Scientist: The target is a two-component response regulator from Phenylobacterium, possibly just one domain of it.

Target sequence: MVPLSRELVVLVIDDNVGMRSIMTAVLRALGFSEIRLADDAIEAQKIIPHVKPDLIITDLKMPILDGVTFVRNLRADESNPFSEVPIIVATGHTEEKHVKACIAAGVDQFLAKPITGRALAERITRALSPDRQFVRVGDYNGPHRPMGRNYPSADVE

Starting nanobody: QVQLVESGGGLVQAGGSLRLSCAASGFKSDDTLMAWYRQAPGKEREWVAAISSDGIFKRYADSVKGRFTISRDNAKNTVYLQMNSLKPEDTAVYYCNVLEFGDTSEVYEYWGQGTQVTVSA

Where is the site?

Colleague: It spans the target's helices around Val26 and Arg118 and their neighboring loops. Numbering is sequential along each chain, not antibody-style. All structures and binding effects here are predicted from computer models, not measured.

Scientist: In the binder, Asp54 forms a salt bridge with target Arg118, and Val107 touches target Ile22. How does binding shift with D54S+V107F?

Colleague: It isn't predicted to shift much, so the starting design stays. Phe107 reaches target Ser21, Ile22 and Ala25. Ser54 lets go of Arg118, but binder Asp30 takes over the salt bridge, perhaps compensating.

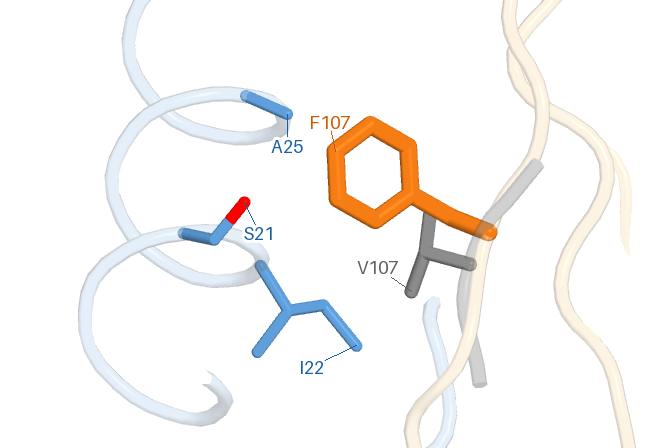
V107F beside target Ser21, Ile22 and Ala25, with the old side chain gray, the new one orange and target residues blue. Only one of the repeated predictions is pictured each time, with dashes for its possible hydrogen bonds; the description keeps to bonds found in a majority of the models.

Scientist: Binder Asp31 touches target Thr116, and Leu33 rests against target Ala29 and Leu30. Should I expect D31N+L33D to boost binding?

Colleague: No, expect a steep decline. No reliable pose emerges. Burying a charge against that nonpolar patch is a plausible cause, though Asn31 could contribute.

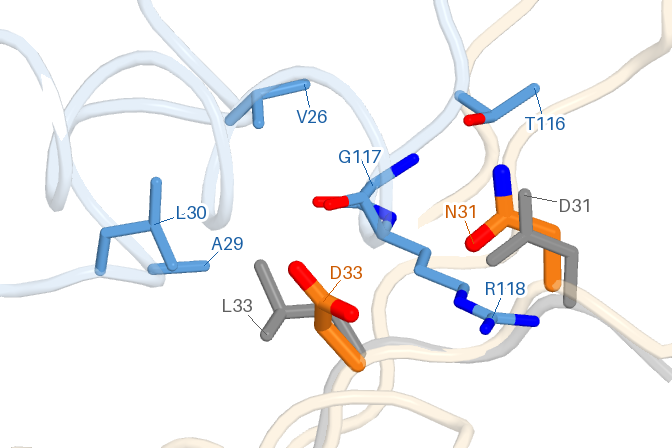
D31N+L33D overlaid on the earlier pose, near target Ala29, Leu30 and Thr116.

Scientist: How does L33Y+R59I compare with the start? It changes the same leucine and binder Arg59, which lies against target Phe32.

Colleague: It probably underperforms badly, with no convincing pose. Tyrosine may be too bulky there, or isoleucine may be a poor substitute for arginine's long, flexible chain.

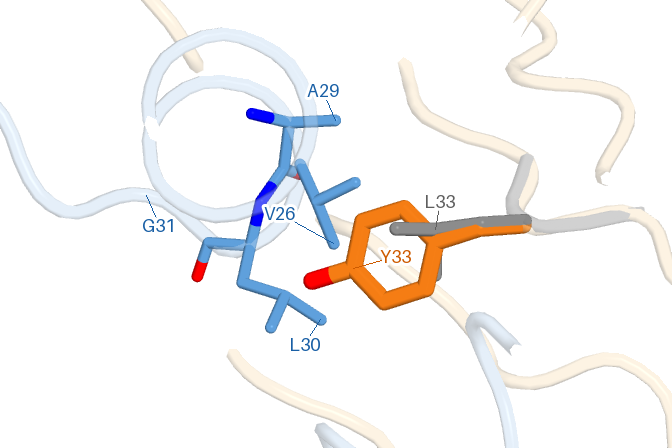
L33Y overlaid on the earlier pose, near target Val26, Ala29 and Leu30.

Scientist: Binder Asn97 grazes target Ala29, and Glu106 has no steady partner. Does binding get worse or better with N97G+E106R?

Colleague: Better, most likely, making this the best design so far. Neither new residue steadily touches the target, so contacts don't explain the gain.

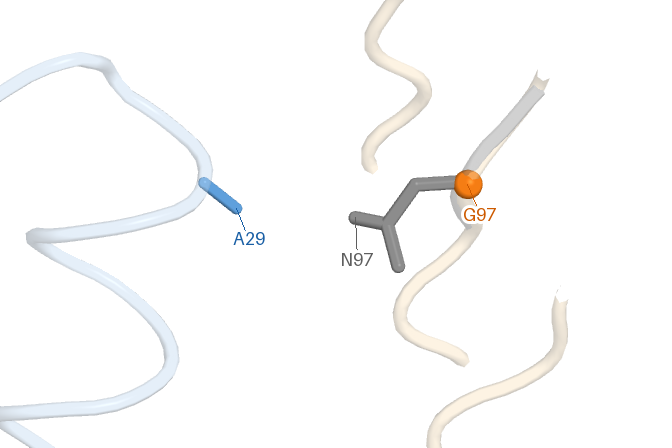
N97G near target Ala29.

Scientist: Binder Leu33 meets target Ala29 and Leu30, while Ser53 brushes target Arg118. Might adding L33I+S53T weaken binding?

Colleague: No, it should bind better, and both mutations carry forward. Ile33 keeps Leu30, Thr53 packs against Arg118, and binder Asp30 gains a salt bridge to that arginine. These beta-branched side chains may settle the loops into a closer fit.

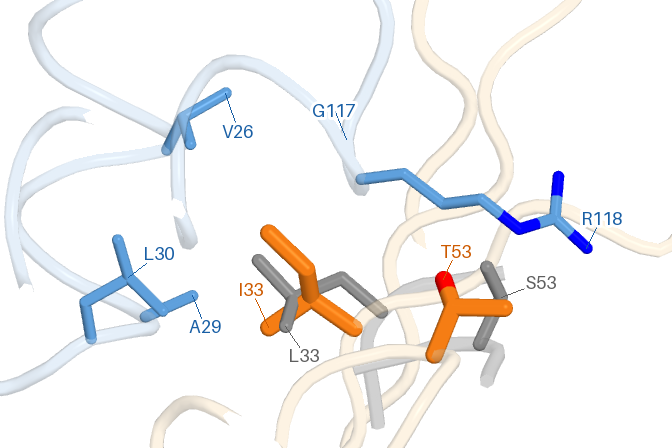
L33I+S53T near target Val26, Leu30 and Arg118.

Scientist: Binder Phe57 covers target Leu30, Phe32 and Ala121, and Leu99 covers target Val26 and Ala29. Does F57T+L99Q strengthen the hold?

Colleague: No, predicted binding is far weaker, without a dependable pose. Both mutations put polar groups on a hydrophobic face, so either could be responsible.

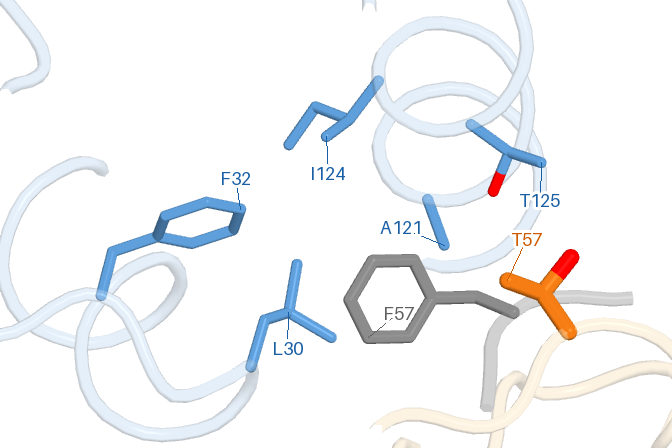
F57T overlaid on the earlier pose, near target Leu30, Phe32 and Ala121.

Scientist: Binder Ile33 contacts target Leu30, and Ser52 skims target Ala121. Which way does I33P+S52T shift binding?

Colleague: Sharply downward in the prediction, and the pose is uncertain. Proline lacks a backbone NH and may distort the strand, though threonine's effect can't be separated.

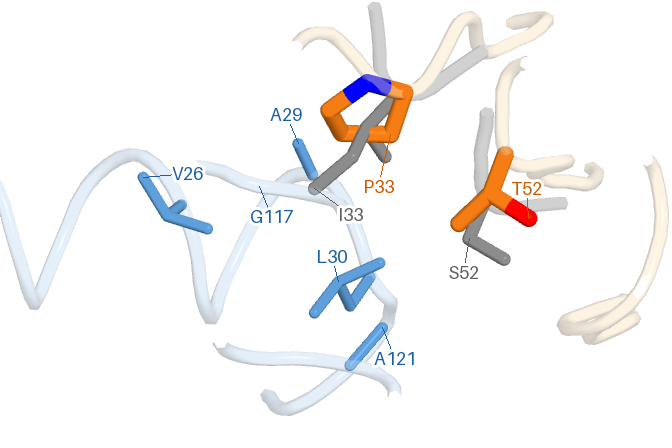
I33P+S52T near target Val26, Leu30 and Ala121.

Scientist: Binder Ala50 also touches target Leu30, and Ile56 touches target Thr125. Should A50E+I56T give a boost?

Colleague: No, expect a large decline, with no trustworthy pose. I suspect glutamate is too large and charged to sit against Leu30.

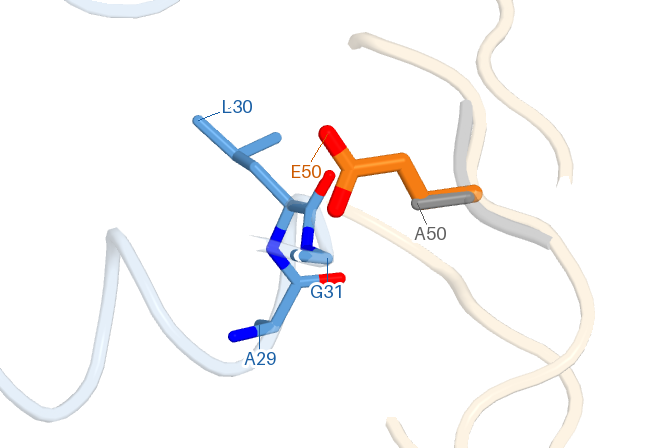
A50E overlaid on the earlier pose, near target Ala29, Leu30 and Gly31.

Scientist: Compare I33E+F101Y with the best design so far, where Ile33 meets target Leu30 and Phe101 meets target Val26, Thr116 and Gly117.

Colleague: It probably falls far short, and no pose is credible. Like aspartate earlier, Glu33 brings charge to a greasy patch. The added hydroxyl at 101 may also fit poorly.

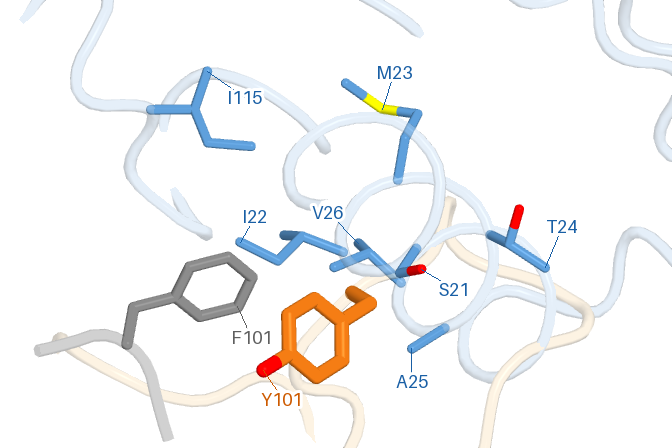
F101Y overlaid on the earlier pose, near target Ile22, Val26 and Ile115.

Scientist: Is binding worse or better with I56E+F101L? That replaces the same phenylalanine and the isoleucine against target Thr125.

Colleague: Worse, most likely. Leu101 keeps the ring's partners, but Glu56 loses Thr125, and binder Asp30 loses its salt bridge to target Arg118. Reduced nonpolar coverage may be part of the cost.

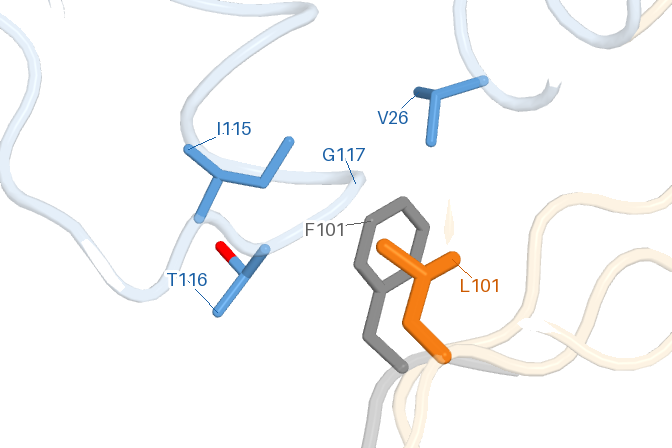
F101L near target Val26, Thr116 and Gly117.

Scientist: Binder Thr53 leans on target Arg118. Pairing its replacement with the same change at Phe101, might T53W+F101L bind more poorly?

Colleague: Yes, much poorer binding is expected. Leu101 again keeps its partners, while Trp53 hardly reaches Arg118 and binder Asp30's salt bridge disappears. The large indole may disturb the fit around that arginine.

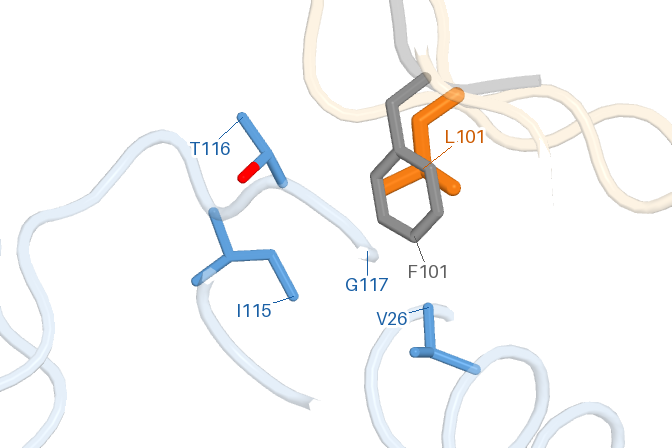
F101L with target Val26, Ile115, Thr116 and Gly117.

Scientist: Binder Asp30 holds target Arg118 by a salt bridge and a backbone hydrogen bond, and Ile33 touches target Leu30. Does D30F+I33L strengthen binding?

Colleague: No, it is modelled as much weaker. Leu33 regains target Ala29, but Phe30 finds no steady partner, and binder Asp31 loses its contacts too. Leucine was tolerated earlier, so losing the acid is the likelier cause.

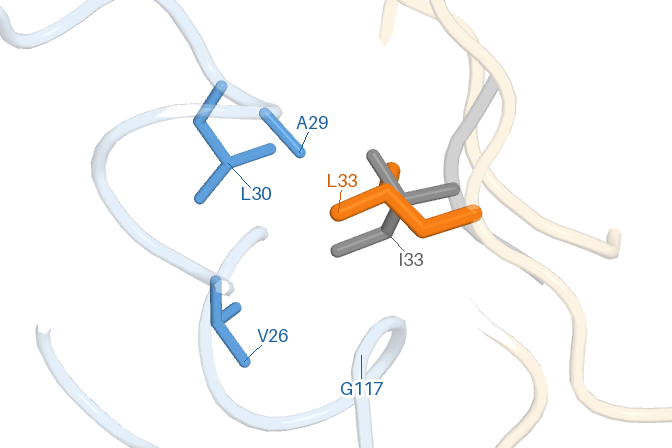
I33L near target Val26, Ala29 and Leu30.

Scientist: Binder Ser52 lightly touches target Ala121, as Ser105 does target Ile22 and Pro114. How does S52Y+S105N shift binding?

Colleague: The predicted shift is steeply downward. Both gain contacts: Tyr52 with target Gly117 and Arg118, and Asn105 with target Met19, Pro114 and the Ile115 backbone. However, binder Asp30's salt bridge and Asp31's packing vanish, perhaps displaced by the tyrosine.

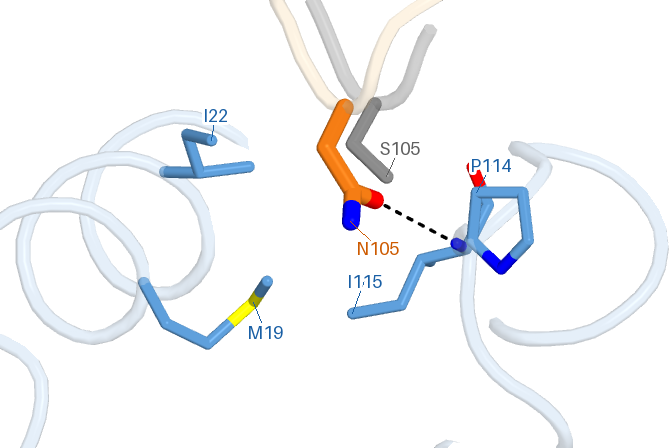
S105N near target Met19, Pro114 and Ile115.

Scientist: Returning to Asp30 on target Arg118 and Ile33 on target Leu30, should I expect a boost from D30Y+I33V?

Colleague: No, expect a decline. Val33 touches target Ala29, Leu30 and Gly117, but Tyr30 has no stable contact. Again, an aromatic ring seems unable to replace the charge pairing.

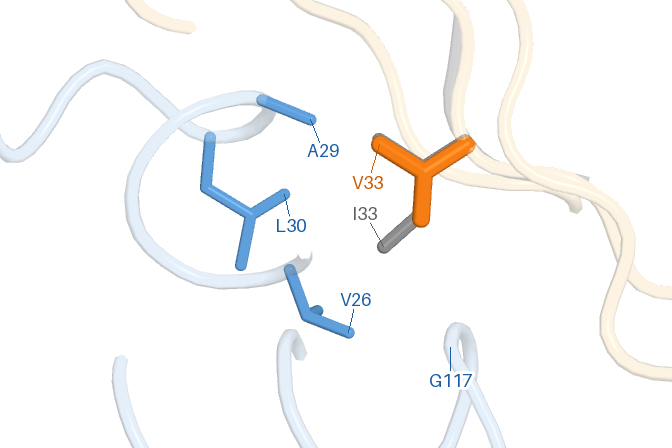
I33V near target Ala29, Leu30 and Gly117.

Scientist: Binder Ser52 sits just within reach of target Ala121, and Arg106 has no steady partner. How does S52D+R106E compare?

Colleague: It probably matches the best design so far, which stays. Asp52 packs against Ala121, binder Asp54 forms a salt bridge with target Arg118, and Glu106 stays unengaged. Arg106 may be dispensable, unless Asp52 offsets its loss.

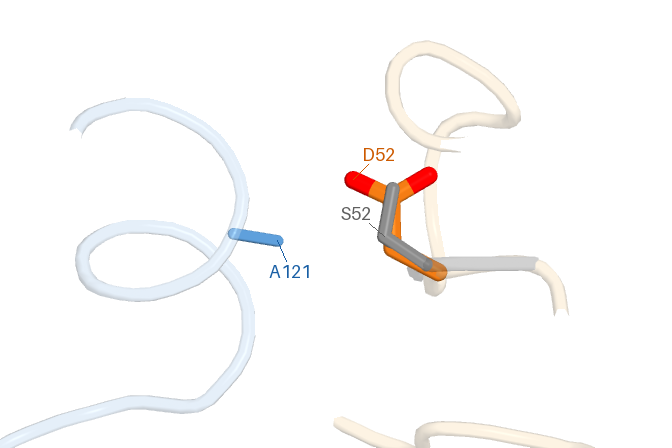
S52D near target Ala121.

Scientist: Binder Thr53 contacts target Arg118, and Val107 now only grazes target Ile22. Is T53W+V107F worse or better?

Colleague: Much worse, most likely. Phe107 reaches target Ser21, Ile22 and Ala25, and Trp53 lies against Arg118, but binder Asp30's salt bridge goes. Both mutants containing Trp53 do badly, whereas Phe107 appeared in a neutral pair, so I suspect the tryptophan.

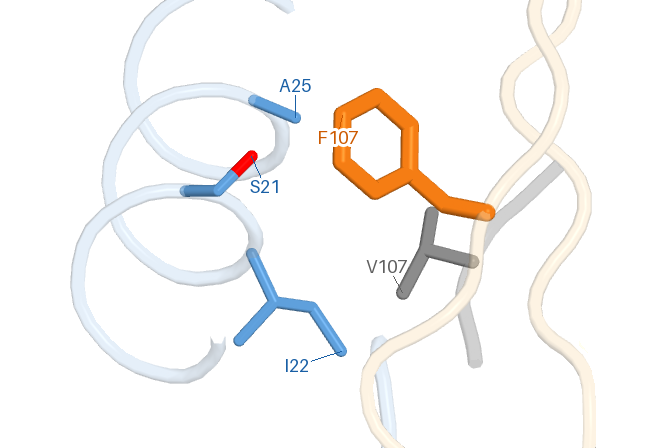
V107F near target Ser21, Ile22 and Ala25.

Scientist: Binder Arg59 rests on target Phe32, and Thr104 has no lasting contact. Might R59K+T104E bind more poorly?

Colleague: No, it should bind better, and both mutations are kept. Lys59 retains Phe32 and hydrogen-bonds to the target's Gly31 backbone. Glu104 grazes target Pro114, while binder Ser105 gains a hydrogen bond to the target's Ile115 backbone. Those bonds may outweigh binder Asp62 now lying near the like-charged target Glu7.

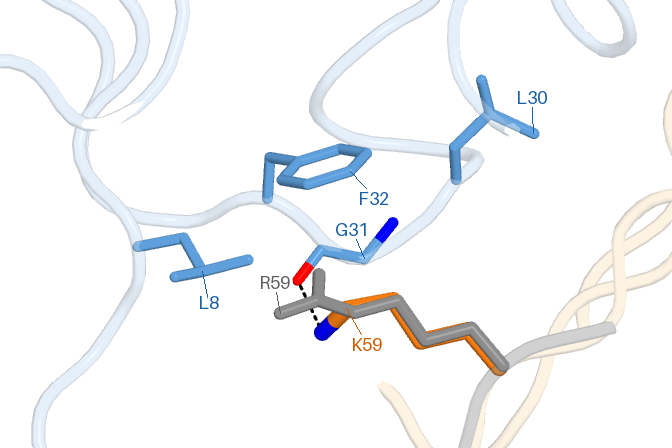
R59K near target Leu30, Gly31 and Phe32.

Scientist: Which design is best overall?

Colleague: That one, carrying L33I+S53T+R59K+N97G+T104E+E106R. It has a confident modelled interface and is predicted to bind far better than the start.

Final sequence: QVQLVESGGGLVQAGGSLRLSCAASGFKSDDTIMAWYRQAPGKEREWVAAISTDGIFKKYADSVKGRFTISRDNAKNTVYLQMNSLKPEDTAVYYCGVLEFGDESRVYEYWGQGTQVTVSA

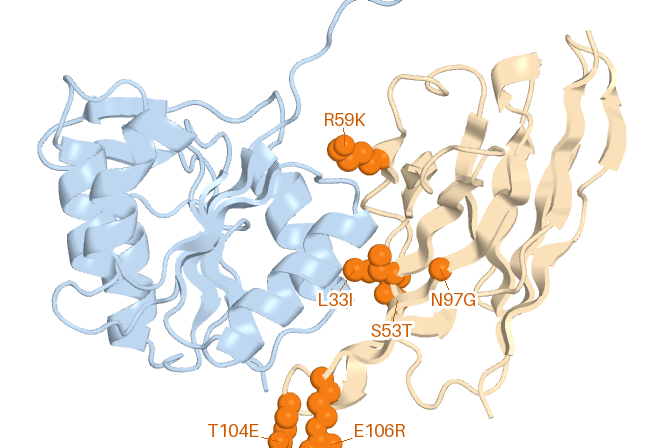
The final complex, with the target pale blue, the binder pale orange and changed side chains as orange spheres.

Scientist: So what does this target want from a binder?

Colleague: The predictions favor nonpolar coverage of its Val26, Ala29 and Leu30, supplied by binder Ile33, Trp47, Ala50, Phe57, Leu99 and Phe101, with Ile56 nearby on target Thr125. Around target Arg118, they favor an acid at binder position 30, a compact threonine at 53, and Asp31 bonding to the target backbone. Binder Lys59 and Ser105 add backbone hydrogen bonds at the edges.

They disfavor charged or polar residues on the hydrophobic patch, proline or tyrosine at 33, and aromatic rings at 30, 52 or 53, where new contacts never make up for the lost salt bridge. Because the mutations come in pairs, each single-position preference remains an inference.